Nanobody substitutions at a helix and loop site on S-adenosylmethionine tRNA ribosyltransferase

A loop phenylalanine, set between a histidine and a lysine near the end of the chain, marks the site examined on S-adenosylmethionine tRNA ribosyltransferase from Pseudomonadota. The site also takes in helical alanines and leucines and several charged residues. Every structure and every verdict on binding came from prediction, not measurement.

Target sequence: MIHPDDVIASRVLQLLEQRAIGASICPSEVARSLEQEEPAWRALMPEVRRVARALAAAQIIDLTQGDVRLDPDSEPEGPIRLRRGAHFKHP

Starting nanobody (VHH) sequence: QLQLVESGGGLVQAGGSLRLSCTASGSVDYMGWFRQGPGKEREFVAVILVEFNFPYYVDSVKGRFTISRDNAKNTLYLQMNSLKSEDTAVYYCAAYRSGSRTNDDYWGKGTRVTVSS

Computed backbone of the complex, before any changes:
């Protein structure tokens, strides 16, 4: 099933809003929230990563590996985490 | 060399509306609005991710402000409804082009919005 980019982006933000400010999520949590069966949510992973990079470029979220914040234009190997960024929410 | 030109600011009574415009001279990955109130630091208001037309707002303006873009005119809009005195600020258009960590955001000169009671 194809999911529009704005639906994926909204889900990333919703999941982060439900967590504590300093908490993180992984891209598979986003995919699994949209599709229940493993082949379907695995097929979403490239789109989830692409949307997350766009959100990171706008500083709505940060992408990290361990304690290191990643360049949103980079293509890192291995697992990444999504966190609230500088523009995520303001008082 | 990217240039951003804002317009649409002015004096309006509380509860009123204004529409801000910002025209970019070239293509961008995202555009947004920031504002600086008297004696305050510049703060984020709203952004739109151009690739998939995704708007995102600071909580204090949700439901009152609408960001949109006319791709044919390369123009960003901010429709501001139900204006409050705390919305008084100079509003700045900003844009970003991805592909380099060394590029800074581009900024317009700002347009003043004054909300009177």

Residues are numbered sequentially along each chain, not by an antibody scheme. In the starting model, binder Tyr30, Leu49, Phe52, Phe54 and Tyr96 lay against the target's helices. Binder Tyr56 reached target Leu13, Ile60 and Phe88, while binder Phe34 and Phe44 met target His87. Each design was made from the current lead, initially this nanobody, and compared with it.

Changing binder Ser98 to Arg and Arg101 to Lys left predicted binding about the same. Ser98 had only grazed target Asp73, whereas Arg98 lay against it and formed a salt bridge. Position 101 made no lasting contact with either side chain. The new charge pair brought no evident net benefit, and the starting nanobody remained the current lead.

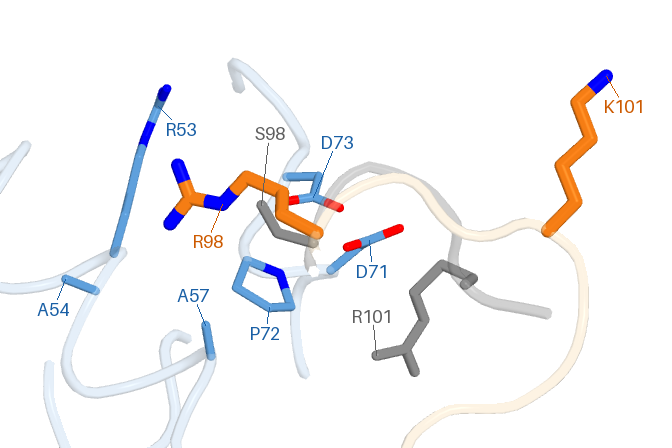
Ser98 to Arg and Arg101 to Lys, with old side chains gray, new ones orange, and target residues, including Arg53, Asp71 and Asp73, blue. Throughout, dashed lines are the polar contacts of just the one model drawn; the discussion ignores those that don't recur across predictions.

Substitution of binder Gly99 to Asn was computed to be strongly unfavorable. The glycine backbone had formed a hydrogen bond with target Asp73, and the variant could not be placed reliably on the target. Asparagine may have disturbed the local loop shape, but no contacts were available to confirm this.

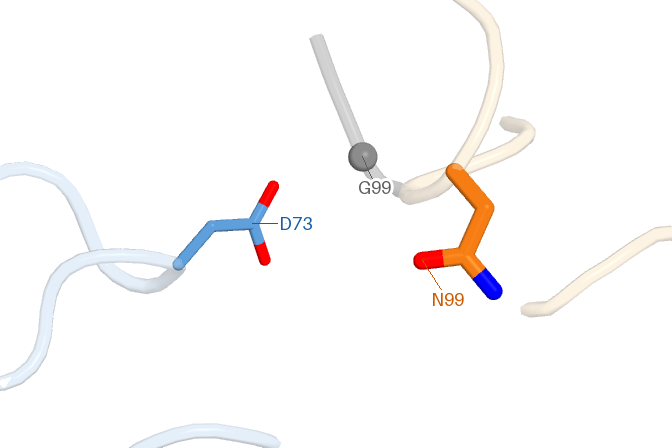
Gly99 to Asn beside target Asp73, with the variant laid onto the earlier pose.

A design combining binder Tyr30 to Val and Phe52 to Ile was predicted to bind more tightly. Val30 kept the tyrosine's contacts with target Ala57 and Ala58, and Ile52 kept target Asp5 and Val51 but gave up Ala54. Elsewhere, binder Leu49 gained target Ala58, and binder Asp59 no longer rested against target Lys89. Smaller aliphatic side chains may have fitted the helical surface better than rings, although neither substitution was tested alone. Both were carried forward.

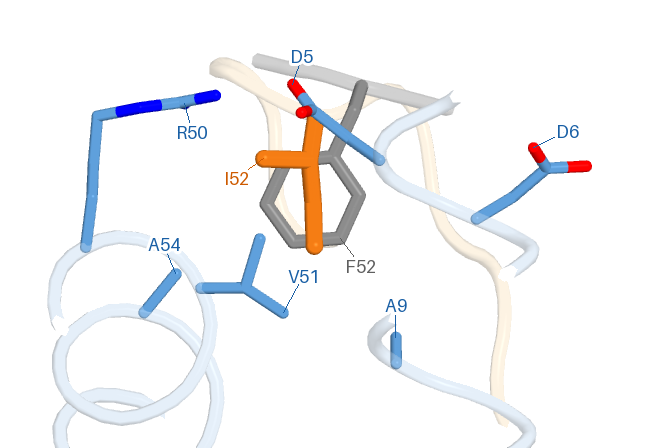
Phe52 to Ile among target Asp5, Arg50, Val51 and Ala54.

With binder Tyr56 changed to Glu and Ser98 to Asn, the nanobody was predicted to bind far more weakly. In the current lead, Tyr56 covered target Leu13, Ile60 and Phe88 and hydrogen-bonded to the Lys89 backbone, while Ser98 hydrogen-bonded to target Asp73. No dependable complex emerged for the variant. A carboxylate would probably suit the hydrophobic patch poorly, but the effects of the two substitutions could not be separated.

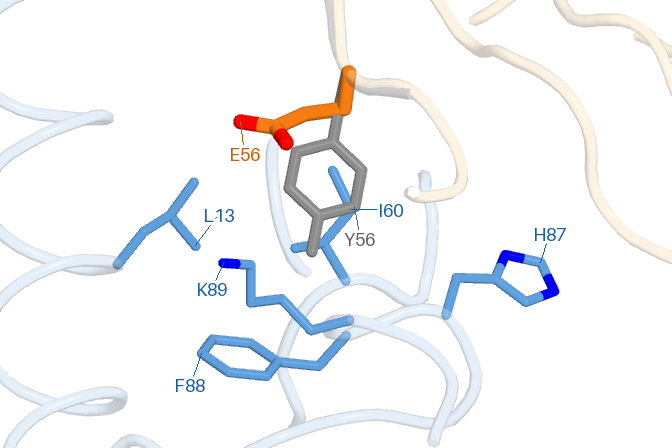
Tyr56 to Glu, overlaid on the earlier pose, near target Leu13, Ile60, Phe88 and Lys89.

Binder Gly99 to Lys was computed to be roughly neutral and was not retained. The backbone hydrogen bond to target Asp73 gave way to a marginal contact with the same residue. Glycine was therefore not essential in this background. Lysine's positive charge may have offered some compensation near the aspartate that asparagine could not, though the two were tested in different leads.

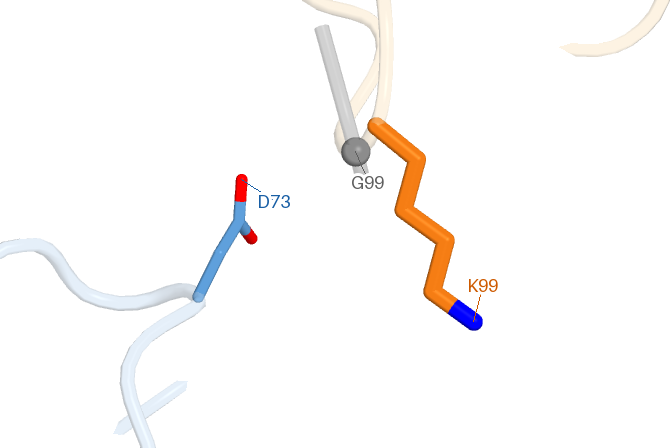
Gly99 to Lys next to target Asp73.

The design carrying binder Ser98 to Asp was predicted to bind more weakly. A hydroxyl that had hydrogen-bonded to target Asp73 was replaced by a negative charge close to that carboxylate. Binder Tyr96 also lost its contact with target Ala57 and its own hydrogen bond to Asp73, suggesting that repulsion displaced the neighboring stretch of the binder loop.

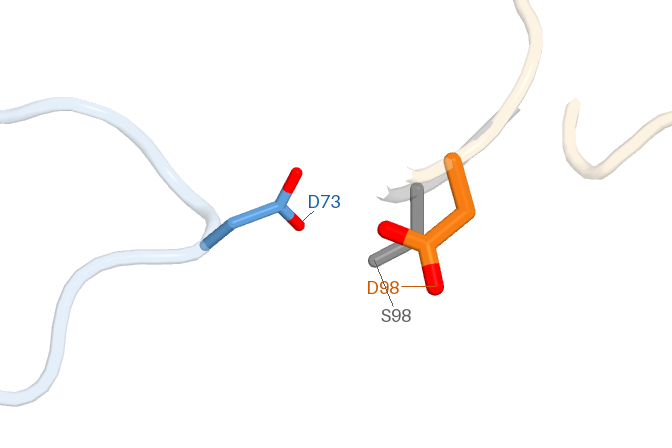
Ser98 to Asp next to target Asp73.

Changing binder Ile52 to Thr was computed to be highly unfavorable. Isoleucine had rested against target Asp5 and Val51, and the threonine variant had no well-defined placement. Both side chains branch at the beta carbon, but threonine is shorter and carries a hydroxyl, so the position appeared to need nonpolar surface more than branching alone.

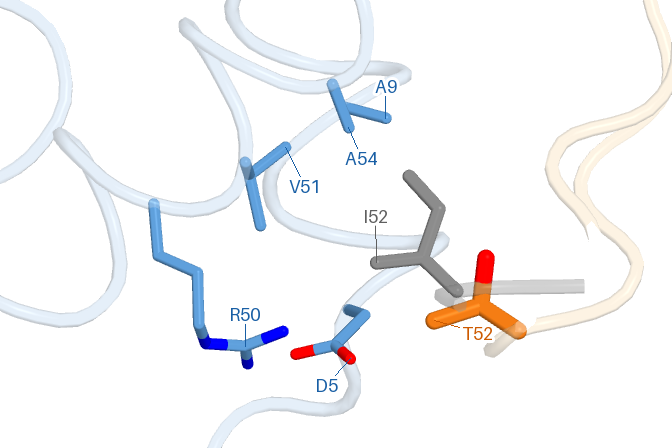
Ile52 to Thr, superimposed on the earlier pose, with target Asp5, Val51 and Ala54.

Predicted binding was essentially unchanged by binder Thr102 to Asn. Neither residue engaged the target steadily, which probably explains why one small polar side chain could stand in for another. Binder Tyr56 picked up a contact with target Lys89, but the current lead stayed as it was.

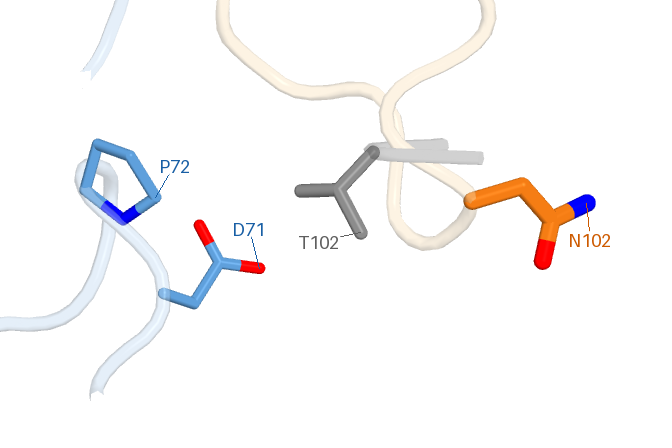
Thr102 to Asn, shown with target Asp71 and Pro72.

Substitution of binder Asp105 to Tyr was computed to be favorable. The aspartate had made no persistent contact, whereas the tyrosine lay against target Gln59 and hydrogen-bonded to the backbone of target Ala58. Its longer reach apparently extended the interface enough to outweigh a lost contact between binder Val47 and target Ala58. This design became the current lead.

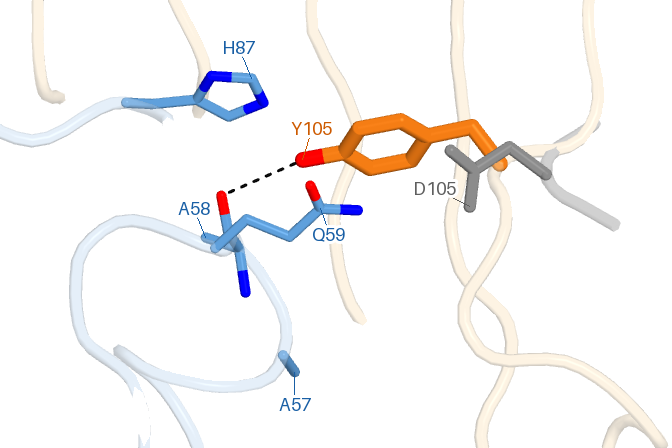
Asp105 to Tyr near target Ala57, Ala58, Gln59 and His87.

The nanobody with Ile52 changed to Arg was predicted to bind much more weakly. In the current lead, Ile52 lay against target Asp5, and the arginine variant gave no trustworthy pose. Although Asp5 offered an opposite charge, a long, charged side chain probably could not replace nonpolar packing, in keeping with the threonine result.

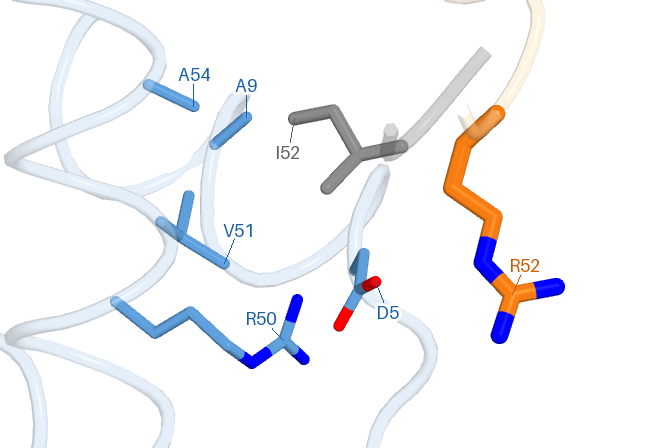
Ile52 to Arg, laid onto the earlier pose, among target Asp5, Arg50, Val51 and Ala54.

Binder Leu49 to Gly was computed to be strongly unfavorable. Leucine had contacted target Ala54, Leu55 and Ala58 along a helix, and the variant could not be positioned with confidence. Glycine removes the side chain entirely and makes the backbone more flexible, and either effect could have been responsible.

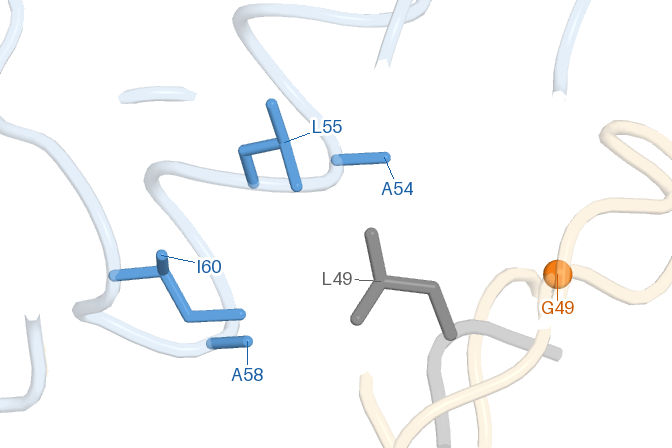
Leu49 to Gly facing target Ala54, Leu55, Ala58 and Ile60.

Changing binder Phe54 to Pro gave a design predicted to bind far more weakly. The phenyl ring had spanned target Asp6, Ala9, Leu13 and Leu55, linking two helical segments. No reliable arrangement was found with proline, which lacks that reach and may also have distorted the binder loop by constraining its backbone.

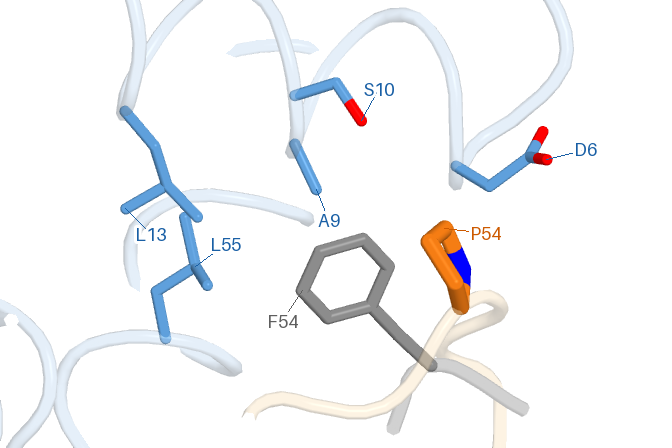
Phe54 to Pro, overlaid on the earlier pose, with target Asp6, Ala9, Leu13 and Leu55.

Together, binder Phe54 to Arg and Tyr56 to Ser were computed to be highly unfavorable. Both rings had met target Leu13, with Phe54 extending to Asp6, Ala9 and Leu55 and Tyr56 to Ile60, Phe88 and Lys89. The variant yielded no convincing complex. Loss of aromatic cover over this largely hydrophobic surface was a likely cause, though the share of each substitution was unknown.

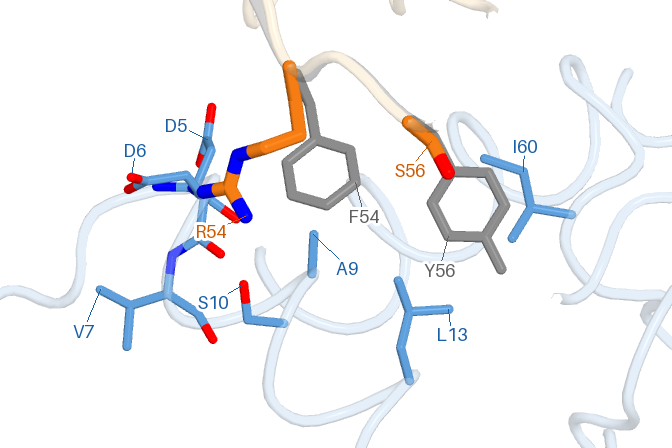
Phe54 to Arg and Tyr56 to Ser, superimposed on the earlier pose, near target Asp6, Ala9, Leu13 and Ile60.

The design carrying binder Leu49 to Ala was predicted to bind more tightly and became the current lead. Alanine kept target Ala54 but no longer reached Leu55 or Ala58. Binder Val47 now met target Ala58 and Ile60, and binder Ile52 gained target Ala54, although binder Tyr105 lost its hydrogen bond to the Ala58 backbone. A methyl group may have let neighboring residues settle closer while preserving the packing and backbone restraint that glycine lacked.

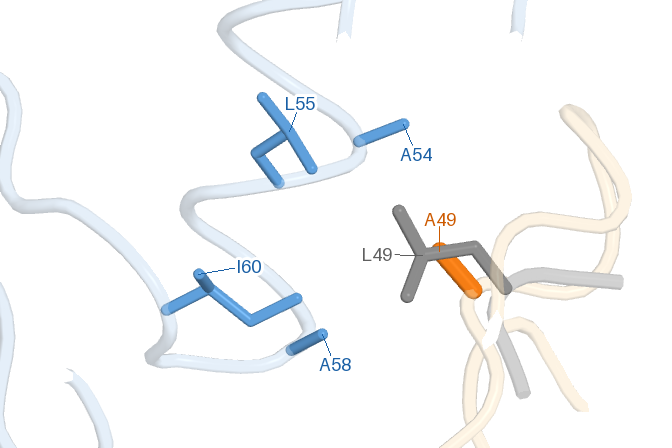
Leu49 to Ala facing target Ala54, Leu55, Ala58 and Ile60.

Pairing binder Ala49 to Val with Tyr96 to His was computed to be unfavorable. Val49 still touched target Ala54, but His96 did not maintain the tyrosine's contact with target Ala57. Hydrogen bonds from binder Ser98 and Gly99 to target Asp73 disappeared, as did one from binder Tyr105 to target His87. These losses suggested a shift in the loop running from position 96, but added bulk at position 49 could also have contributed.

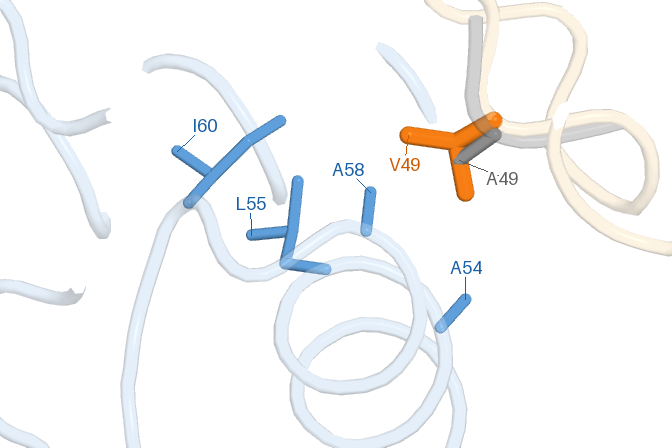
Ala49 to Val beside target Ala54, Leu55, Ala58 and Ile60.

A design with binder Phe54 changed to Leu and Tyr105 to Ile was predicted to bind more weakly. The nanobody adopted a different pose, in which neither new side chain held a steady contact. Position 54 lost target Asp6, Ala9, Leu13 and Leu55, and position 105 lost target Gln59 and His87. Hydrophobic character alone seemed insufficient to replace at least one of the rings.

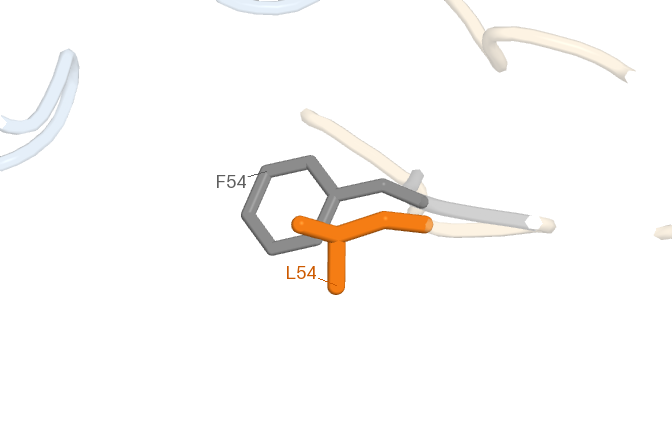
Phe54 to Leu, with the old binder laid onto the new pose and no target residue close enough to be drawn.

Binder Asn103 to Asp made little difference to predicted binding and was not kept. Asparagine had brushed target Gln59 and Asp71, whereas aspartate formed a salt bridge with target Arg69. At the edge of the interface, competition from water may have left that pairing with little net value.

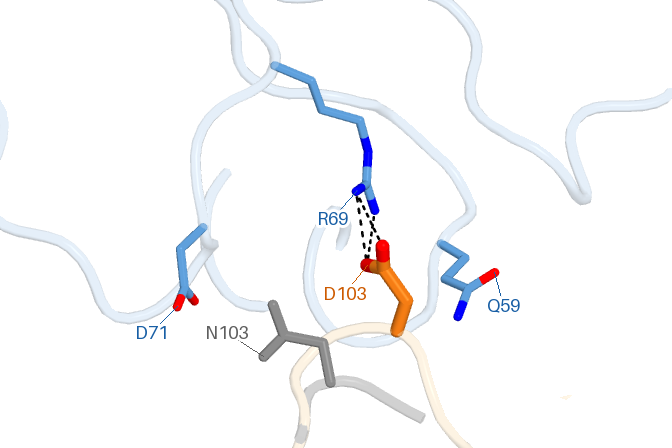
Asn103 to Asp near target Gln59, Arg69 and Asp71.

Substitution of binder Glu51 to Gln was computed to be about neutral, leaving the current lead in place. The salt bridge with target Arg50 was replaced by glancing contacts with target Asp5 and Ala54, suggesting that the interface depended little on this charge pair.

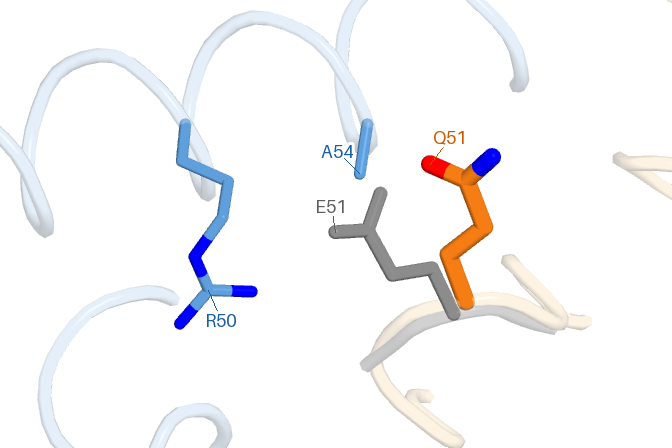
Glu51 to Gln beside target Arg50 and Ala54.

The highest-ranked design combined Tyr30 to Val, Leu49 to Ala, Phe52 to Ile and Asp105 to Tyr. It was predicted to bind far more tightly than the starting nanobody, and its interface was modelled with confidence.

Final sequence: QLQLVESGGGLVQAGGSLRLSCTASGSVDVMGWFRQGPGKEREFVAVIAVEINFPYYVDSVKGRFTISRDNAKNTLYLQMNSLKSEDTAVYYCAAYRSGSRTNDYYWGKGTRVTVSS

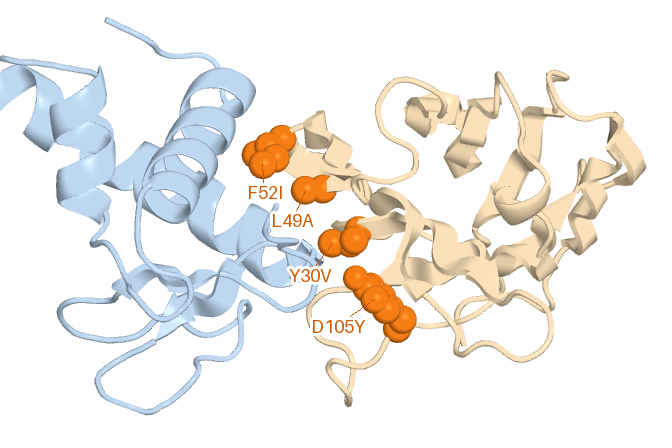
The whole final complex, with the target pale blue, the binder pale orange and the side chains that differ from the start as orange spheres.

Overall, the predictions favored a closely fitted nonpolar surface against the target's helices. On the binder, this meant alanine at position 49 against target Ala54, Val47 against target Ala58 and Ile60, and the jointly introduced Val30 and Ile52. They also favored keeping aromatic residues at binder positions 54 and 56 over target Leu13, Leu55, Ile60 and Phe88, although position 56 was varied only in combination. Binder Phe34 and Phe44 remained against target His87 and were not varied. Around this core, the preferred design had Tyr105 reaching target Gln59 and His87, Tyr96 on target Ala57, and hydrogen bonds from Ser98 and the Gly99 backbone to target Asp73.

The predictions argued against polar or charged side chains at binder position 52, glycine at 49, proline at 54, asparagine at 99 and a negative charge at 98. Every paired substitution that removed Phe54, Tyr56 or Tyr96 was also computed to be unfavorable. Designs that added or removed a peripheral salt bridge changed little, so the predictions favored attention to side-chain size and nonpolar fit ahead of additional charge pairs.